# A nanobody against a CopG family regulator

Our target was a CopG family transcriptional regulator from Deinococcus.

Target sequence: MTQVKFGRHLHEKPPFEINDLTFSGLPLSLAEERRLATSGEGETEADLMNAVLDALAEVLNARAQGRHVDAGWLTENLAPADVEGILDYLRTGTAS

Starting nanobody: EVQLVESGGGLVQAGGSLRLSCVASGISLSKFLMAWYRQPPGNERDWVATINEFGTRYADSVKGRFTVSRDNAKNTLYLQMNSLEPEDTATYYCWDVLYDIWGQGTLVTVSS

Folding the sequences together gives this model.
Amino acid sequence: MTQVKFGRHLHEKPPFEINDLTFSGLPLSLAEERRLATSGEGETEADLMNAVLDALAEVLNARAQGRHVDAGWLTENLAPADVEGILDYLRTGTAS
Amino acid sequence: EVQLVESGGGLVQAGGSLRLSCVASGISLSKFLMAWYRQPPGNERDWVATINEFGTRYADSVKGRFTVSRDNAKNTLYLQMNSLEPEDTATYYCWDVLYDIWGQGTLVTVSS
């Protein structure tokens, strides 16, 4: 009767907003986790934040239901706690 | 107030080991991105390692010798340094990248 199913779309959370932009709640893929894990490698302190915000922008833009964002927009529109909150929201199995 | 405090530095012979600690107070240790940098005497700060919730990365010069870990219950980031070389002599800093908070540094001196 009930089949066992896998796939990150089965764990999709409600869409969320950053200011006036809407993003789907699709959980991070393994590829996206790897992209985030390697961001900022070898960077000077001046470049490290931009490199990680570029990776975050890629993740957000894959979910964008409207226009895309970039590191500059994220810097102006997100507080530090918002970055952590968004990533917590998108992680599969973050409830623990 | 909000601060990071490094400790565990000191004088050690080449081939030796040290474990550095970085204790956060006033905030929880960031899940997003913490980093270790080092500043050799008379030089600029160099990247050593990063840790986020998805993994760790190391500079080529320390890969295989240094390990970053965290203990969230103690609000502490660690840097385990093994097989130390004189070239590892530096002041070591932890950095909360997202909140842009640096520690004051702890000096490591590796004698030959």
């Amino acid at each position: 009767m009930t089949q066992v199913k896998f796939g990150r779309h089965l764990h999709e959370k409600p869409p969320f907003e950053i200011n006036d932009l809407t993003f789907s709640g699709l959980p991070l893929s393994l590829a996206e986790e790897r992209r985030l894990a390697t961001s900022g490698e070898g960077e000077t302190e001046a470049d490290l934040m931009n490199a990680v915000l570029d990776a975050l922008a890629e993740v957000l833009n894959a979910r964008a239901q409207g226009r895309h964002v970039d590191a500059g927009w994220l810097t102006e529109n997100l507080a530090p706690a918002d970055v952590e909150g968004i990533l917590d929201y998108l992680r599969t199995g973050t409830a623990s | 107030e909000v601060q990071l405090v490094e400790s565990g530095g000191g004088l050690v012979q080449a081939g030796g080991s040290l474990r550095l600690s970085c204790v956060a107070s006033g905030i929880s240790l960031s899940k997003f991105l913490m980093a270790w940098y080092r500043q050799p005497p008379g030089n600029e700060r160099d990247w050593v390692a990063t840790i986020n919730e998805f993994g760790t990365r190391y500079a080529d010069s320390v890969k295989g010798r240094f390990t970053v870990s965290r203990d969230n219950a103690k609000n502490t980031l660690y840097l385990q340094m093994n097989s130390l070389e004189p070239e590892d002599t530096a002041t070591y800093y932890c950095w909360d990248v997202l909140y842009d908070i640096w520690g004051q540094g702890t000096l490591v001196t590796v004698s030959s």

The site on the target combined nonpolar helical residues, including L36, L48, M49, V52, V83 and L87, with a loop running from S39 to T44 and charged residues such as E45, E84, D88 and R91. Numbering ran sequentially along each chain, with no antibody scheme.

All the structures and outcomes were computed, not measured by experiment. A script made each mutant from the best design up to that point, which I will call the baseline.

## CDR2 and its neighbours

We began with S30G+F54Y. Binder S30 had hydrogen-bonded to target E84, while binder F54 lay against target L28, E33, L36, A37 and R91. Predicted binding went down. The glycine hardly reached E84, and the tyrosine kept the ring's partners and added a hydrogen bond to R91. Either the lost serine bond or a hydroxyl in a partly nonpolar pocket could have been responsible.

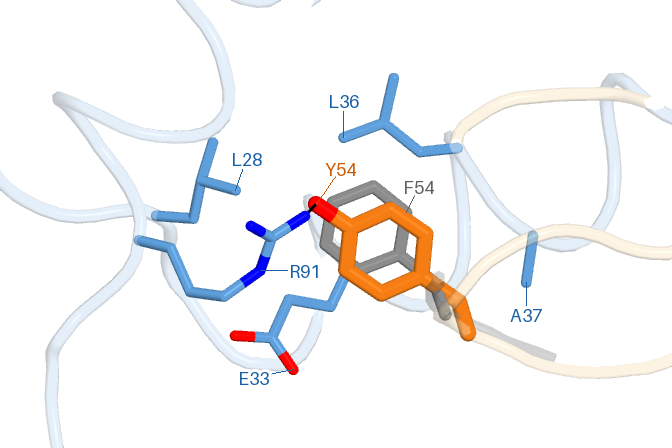
F54Y, with the old side chain gray, the new one orange, and target L28, E33, L36, A37 and R91 blue. Only one of the repeated predictions is pictured each time, with dashes for its possible hydrogen bonds; the text follows the consensus of the predictions, so the two can differ.

T50Y changed a CDR2 threonine that had no lasting contact with the target. Per the model, it probably enhanced recognition, and it became the baseline. The tyrosine rested on target G40 and E41 and hydrogen-bonded to their backbone and that of A37. Its ring presumably filled a gap that threonine could not span.

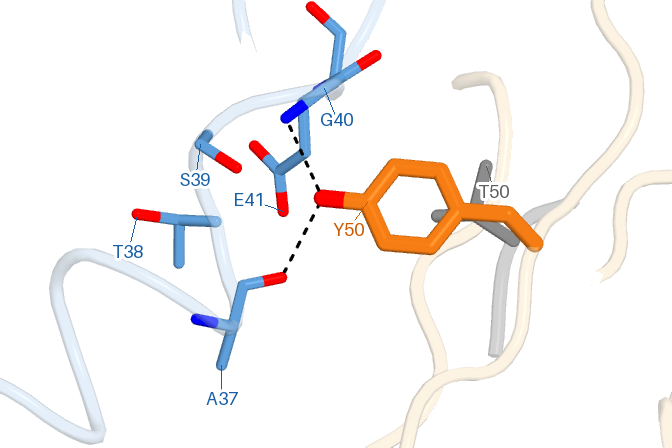
T50Y beside target residues A37 through E41.

R57N replaced a CDR2 arginine that lay along target T38 and formed a salt bridge with E41. After this replacement, the binder was predicted to bind more loosely. Asparagine only grazed target G40, probably lacking the length and charge to engage the glutamate.

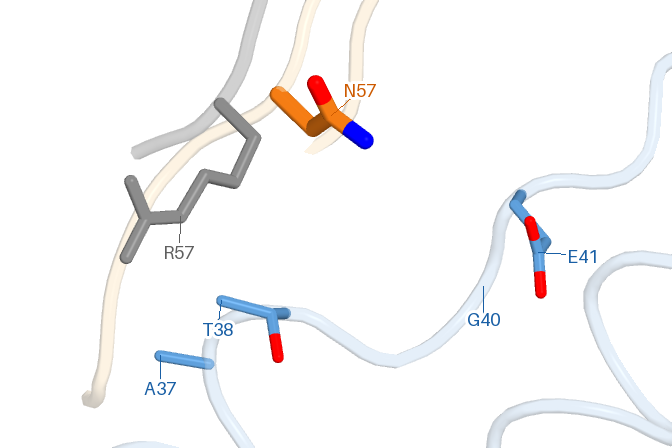
R57N with target A37, T38, G40 and E41.

F54I+Y99W altered two binder rings, one in the pocket around target L28 and L36, the other in CDR3 against target P80. This mutant showed a large loss in computed affinity. It could not be placed reliably on the target, so the contacts offered no explanation.

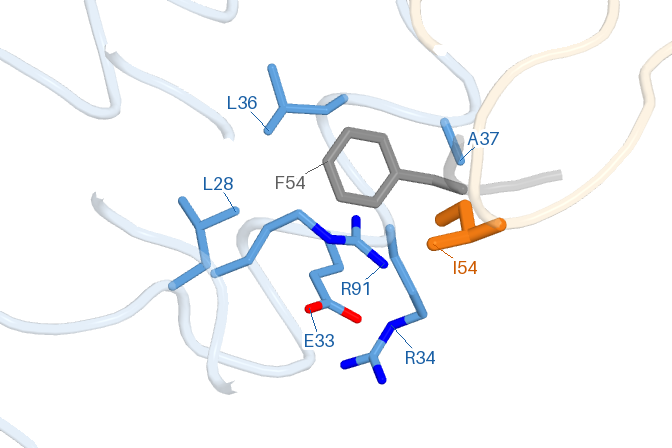
F54I, laid onto the earlier design's pose, near target L28, E33, L36, A37 and R91.

L33P+R57N changed a CDR1 leucine touching target L48, along with the arginine paired with target E41. The pair seemed to hurt modelled binding. Proline only brushed target V52, and asparagine made little contact around E41. Since R57N had been unfavorable alone, the proline's share was unclear.

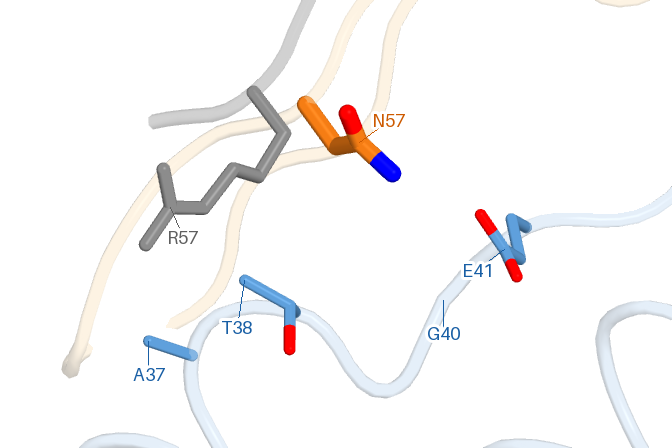
R57N in the double mutant, with target A37, T38, G40 and E41.

## CDR1 and the nonpolar helices

L33F put a ring in place of that same leucine on target L48. Here predicted affinity climbed, and the replacement joined T50Y in the baseline. Phenylalanine reached target V52 and L87, suggesting that a larger, wholly nonpolar side chain suited this patch. Nearby, binder Y50 gained a hydrogen bond to target S39, while binder S30 lost its bond to target E84 and binder F32 left target V52 and V83.

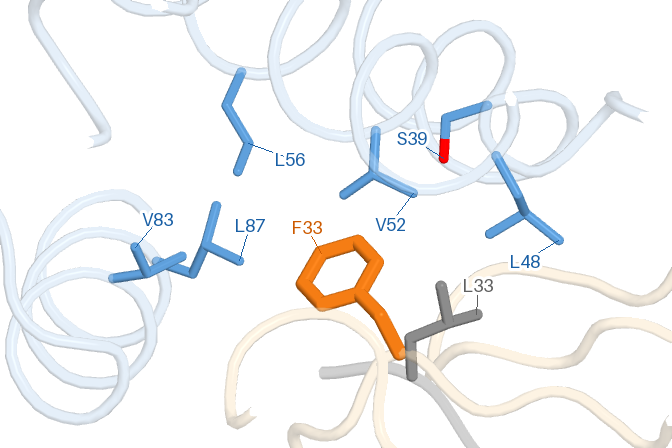
L33F among target L48, V52, V83 and L87.

F33Y added a hydroxyl to the ring lying on target V52 and L87. The predicted direction for binding was downward. Tyrosine kept both contacts, although a salt bridge between binder R45 and target E45 disappeared. A plausible cost was burying a polar group among hydrocarbons.

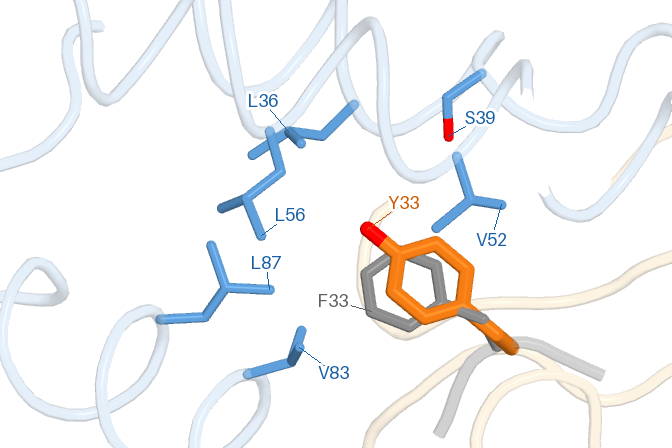
F33Y with target L36, S39, V52 and L87.

## The CDR2 turn

N52G removed a binder side chain that hydrogen-bonded to the backbone of target L36. The model suggested that this impaired recognition. Glycine made no persistent contact, and binder Y50 lost its bond to target S39. The asparagine had probably helped hold the turn in place.

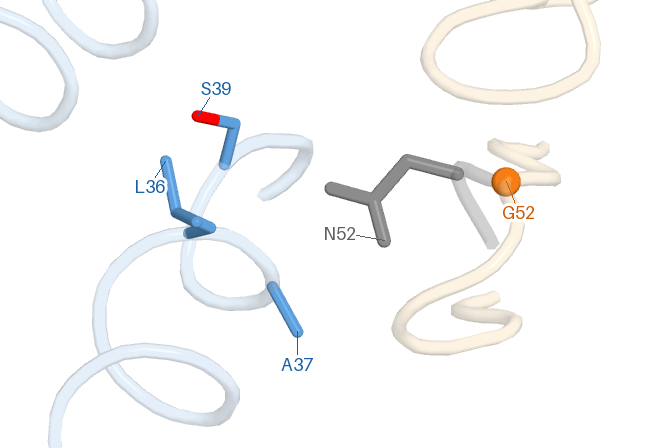
N52G beside target L36, A37 and S39.

G55W put tryptophan where a binder glycine had just skimmed target A37. Afterward, the binder was expected to bind far more loosely. No dependable bound arrangement emerged, so I can only suggest that the turn lacked room or needed glycine's backbone freedom.

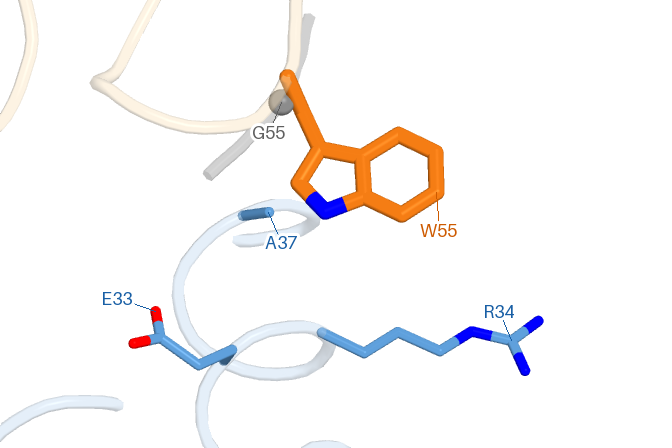
G55W near target E33, R34 and A37.

## CDR3, with parts of CDR2

Y99K exchanged the CDR3 tyrosine on target P80 for lysine. The result was a loss in predicted affinity. Lysine still touched P80, so the contacts alone did not explain it, though a flat ring may have covered proline better than a flexible chain.

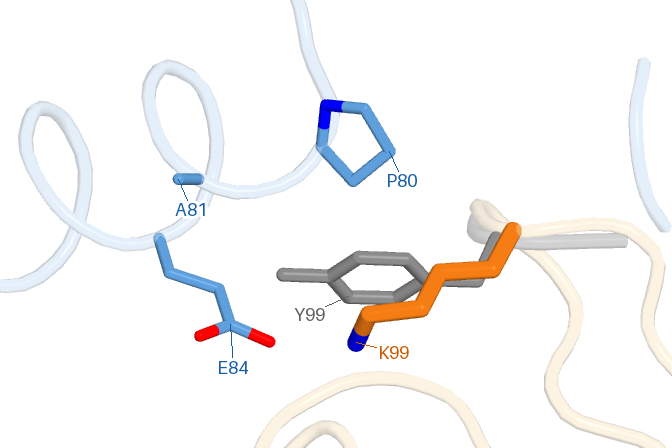
Y99K with target P80, A81 and E84.

G55A+L98F enlarged both the glycine near target A37 and a CDR3 leucine resting on target P80 and V83. In the model, this seemed to hurt binding badly. Yet alanine now pressed on A37, and phenylalanine added target V52 and L53 to the leucine's partners. The extra contact may have come with crowding or strain at either position.

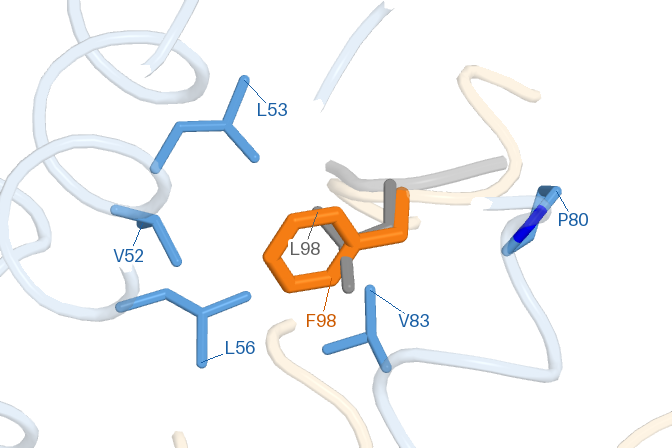
L98F among target V52, L53, P80 and V83.

V97S+Y99K changed a CDR3 valine touching target L48, M49 and V52, plus the tyrosine on target P80. With these replacements, predicted affinity fell steeply, and the complex had no trustworthy arrangement. Y99K alone had cost less, which suggested that serine was a poor match for the nonpolar patch.

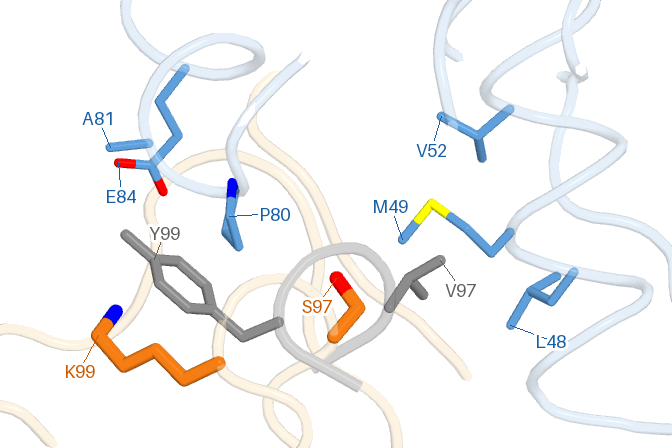
V97S+Y99K with target L48, M49, V52 and P80.

Y50E+W95L replaced two aromatics. Binder Y50 had covered target S39, G40, L48 and V52, and W95 in CDR3 had covered target E45, L48 and M49. Computed binding went sharply downward. Glutamate made only a hydrogen bond to the G40 backbone, and leucine retained only E45. Lost nonpolar contact and a new negative charge near an acidic loop could both have contributed.

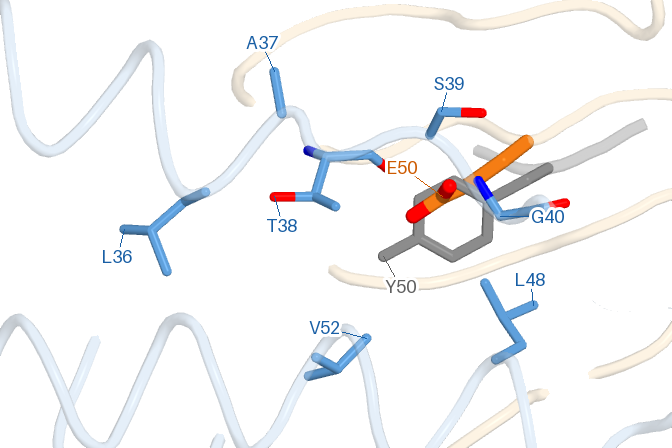
Y50E beside target S39, G40, L48 and V52.

L98M+D100V changed the leucine on target P80 and V83 and a CDR3 aspartate against target M49. Per the model, recognition was probably impaired. Methionine kept the leucine's partners, but valine scarcely met M49, and binder W95 lost touch with it too. Uncovering M49 was a possible cause, though neither replacement was tested alone.

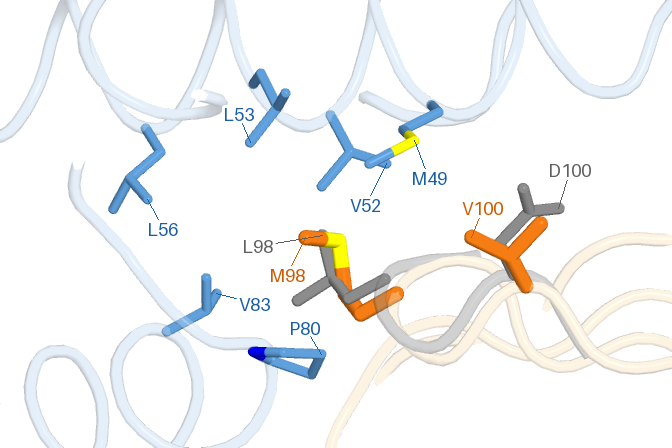
L98M+D100V with target M49, V52, P80 and V83.

## The charged edge of the site

F32H+E53R changed a CDR1 phenylalanine that by then had no stable contact, and a CDR2 glutamate salt-bridged to target R91. After this pair, the binder was predicted to bind tighter, and both entered the baseline. Histidine settled against target E84, while arginine lay on target L87 and formed a salt bridge with D88, despite the like charge of R91 nearby. Both plausibly suited the acidic side of this helix, but their contributions could not be separated.

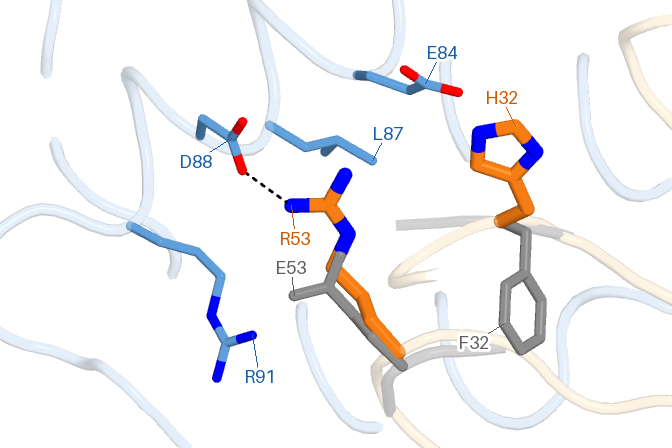
F32H+E53R facing target E84, L87, D88 and R91.

## Aromatic positions at the interface

Y50F removed the hydroxyl from the tyrosine that hydrogen-bonded to target S39 and also touched G40, L48 and V52. Computed affinity was essentially unchanged, and the baseline kept tyrosine. Phenylalanine lost the bond but held the same neighbours, implying that the ring mattered more than its hydroxyl.

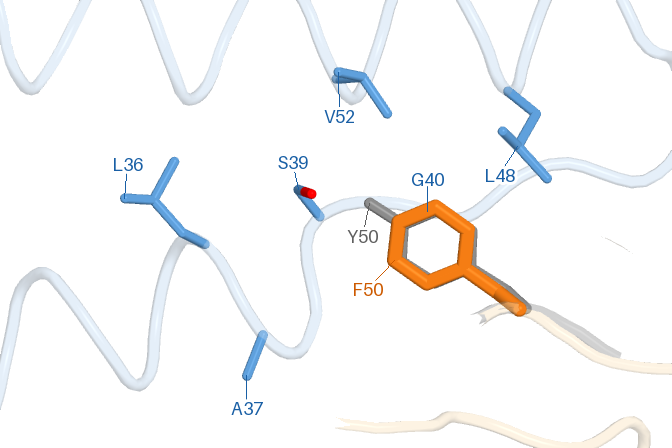
Y50F with target S39, G40, L48 and V52.

Y50T returned that tyrosine, which spanned the target's loop and helix, to the original threonine. This seemed to hurt predicted binding. Threonine hydrogen-bonded to the backbone of target G40 but no longer reached L48 or V52, again pointing to the value of a large ring.

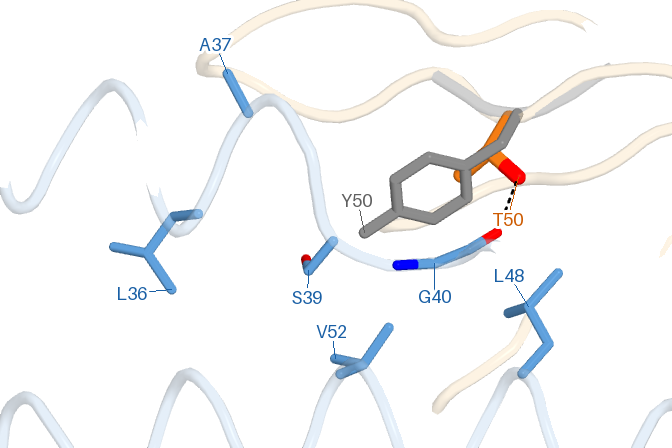
Y50T with target S39, G40, L48 and V52.

F54G removed the CDR2 ring nestled among target L28, E33, L36, A37 and R91. Modelled affinity dropped a long way. Glycine kept only a faint contact with A37, probably leaving the pocket empty and the turn more flexible.

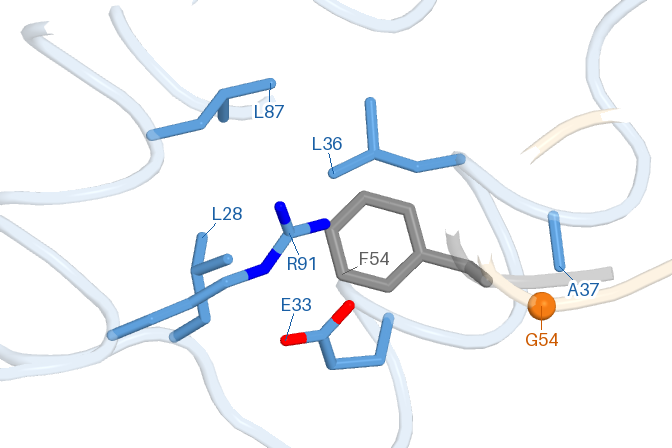
F54G among target L28, E33, L36, A37 and R91.

Y50H+Y99H swapped two tyrosines, one spanning target S39, G40, L48 and V52, the other on target P80. Predicted binding moved strongly downward. Binder H50 touched target E41 and hydrogen-bonded to the A37 backbone, leaving L48 and V52, while binder H99 stayed on target P80. Smaller, more polar rings may have served less well at either position.

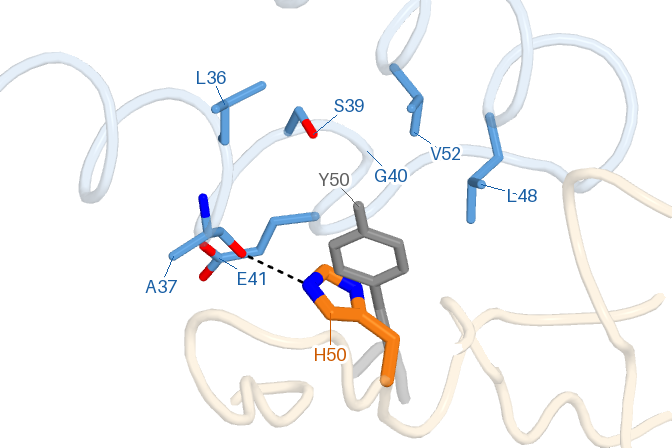
Y50H near target A37, E41, L48 and V52.

## The interface as a whole

The best design was T50Y+L33F+F32H+E53R. It was predicted to bind far better than the starting nanobody, with a confidently modelled interface.

Final sequence: EVQLVESGGGLVQAGGSLRLSCVASGISLSKHFMAWYRQPPGNERDWVAYINRFGTRYADSVKGRFTVSRDNAKNTLYLQMNSLEPEDTATYYCWDVLYDIWGQGTLVTVSS

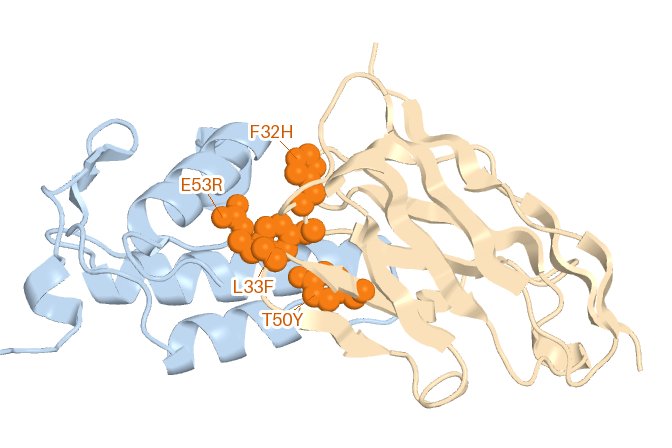
The final complex, with the target pale blue, the binder pale orange, and side chains that differ from the start as orange spheres.

So what did this target want from a binder? The predictions favored broad nonpolar coverage: phenylalanine at binder position 33 against target V52 and L87, tyrosine or phenylalanine at binder 50 between the target's loop and helix, and phenylalanine at binder 54 in the pocket by target L28 and L36. In CDR3, they favored keeping W95 and V97 over target L48 and M49, and binder L98 and Y99 around target P80, although much of that evidence came from paired replacements.

Around this core, they favored binder N52 for its backbone hydrogen bond, the long, positive R57 near target E41, and binder H32 and R53 together facing target E84 and D88. They argued against bulk at binder 55, a hydroxyl on the ring at 33, lysine at 99, and giving up the large rings at 50 and 54.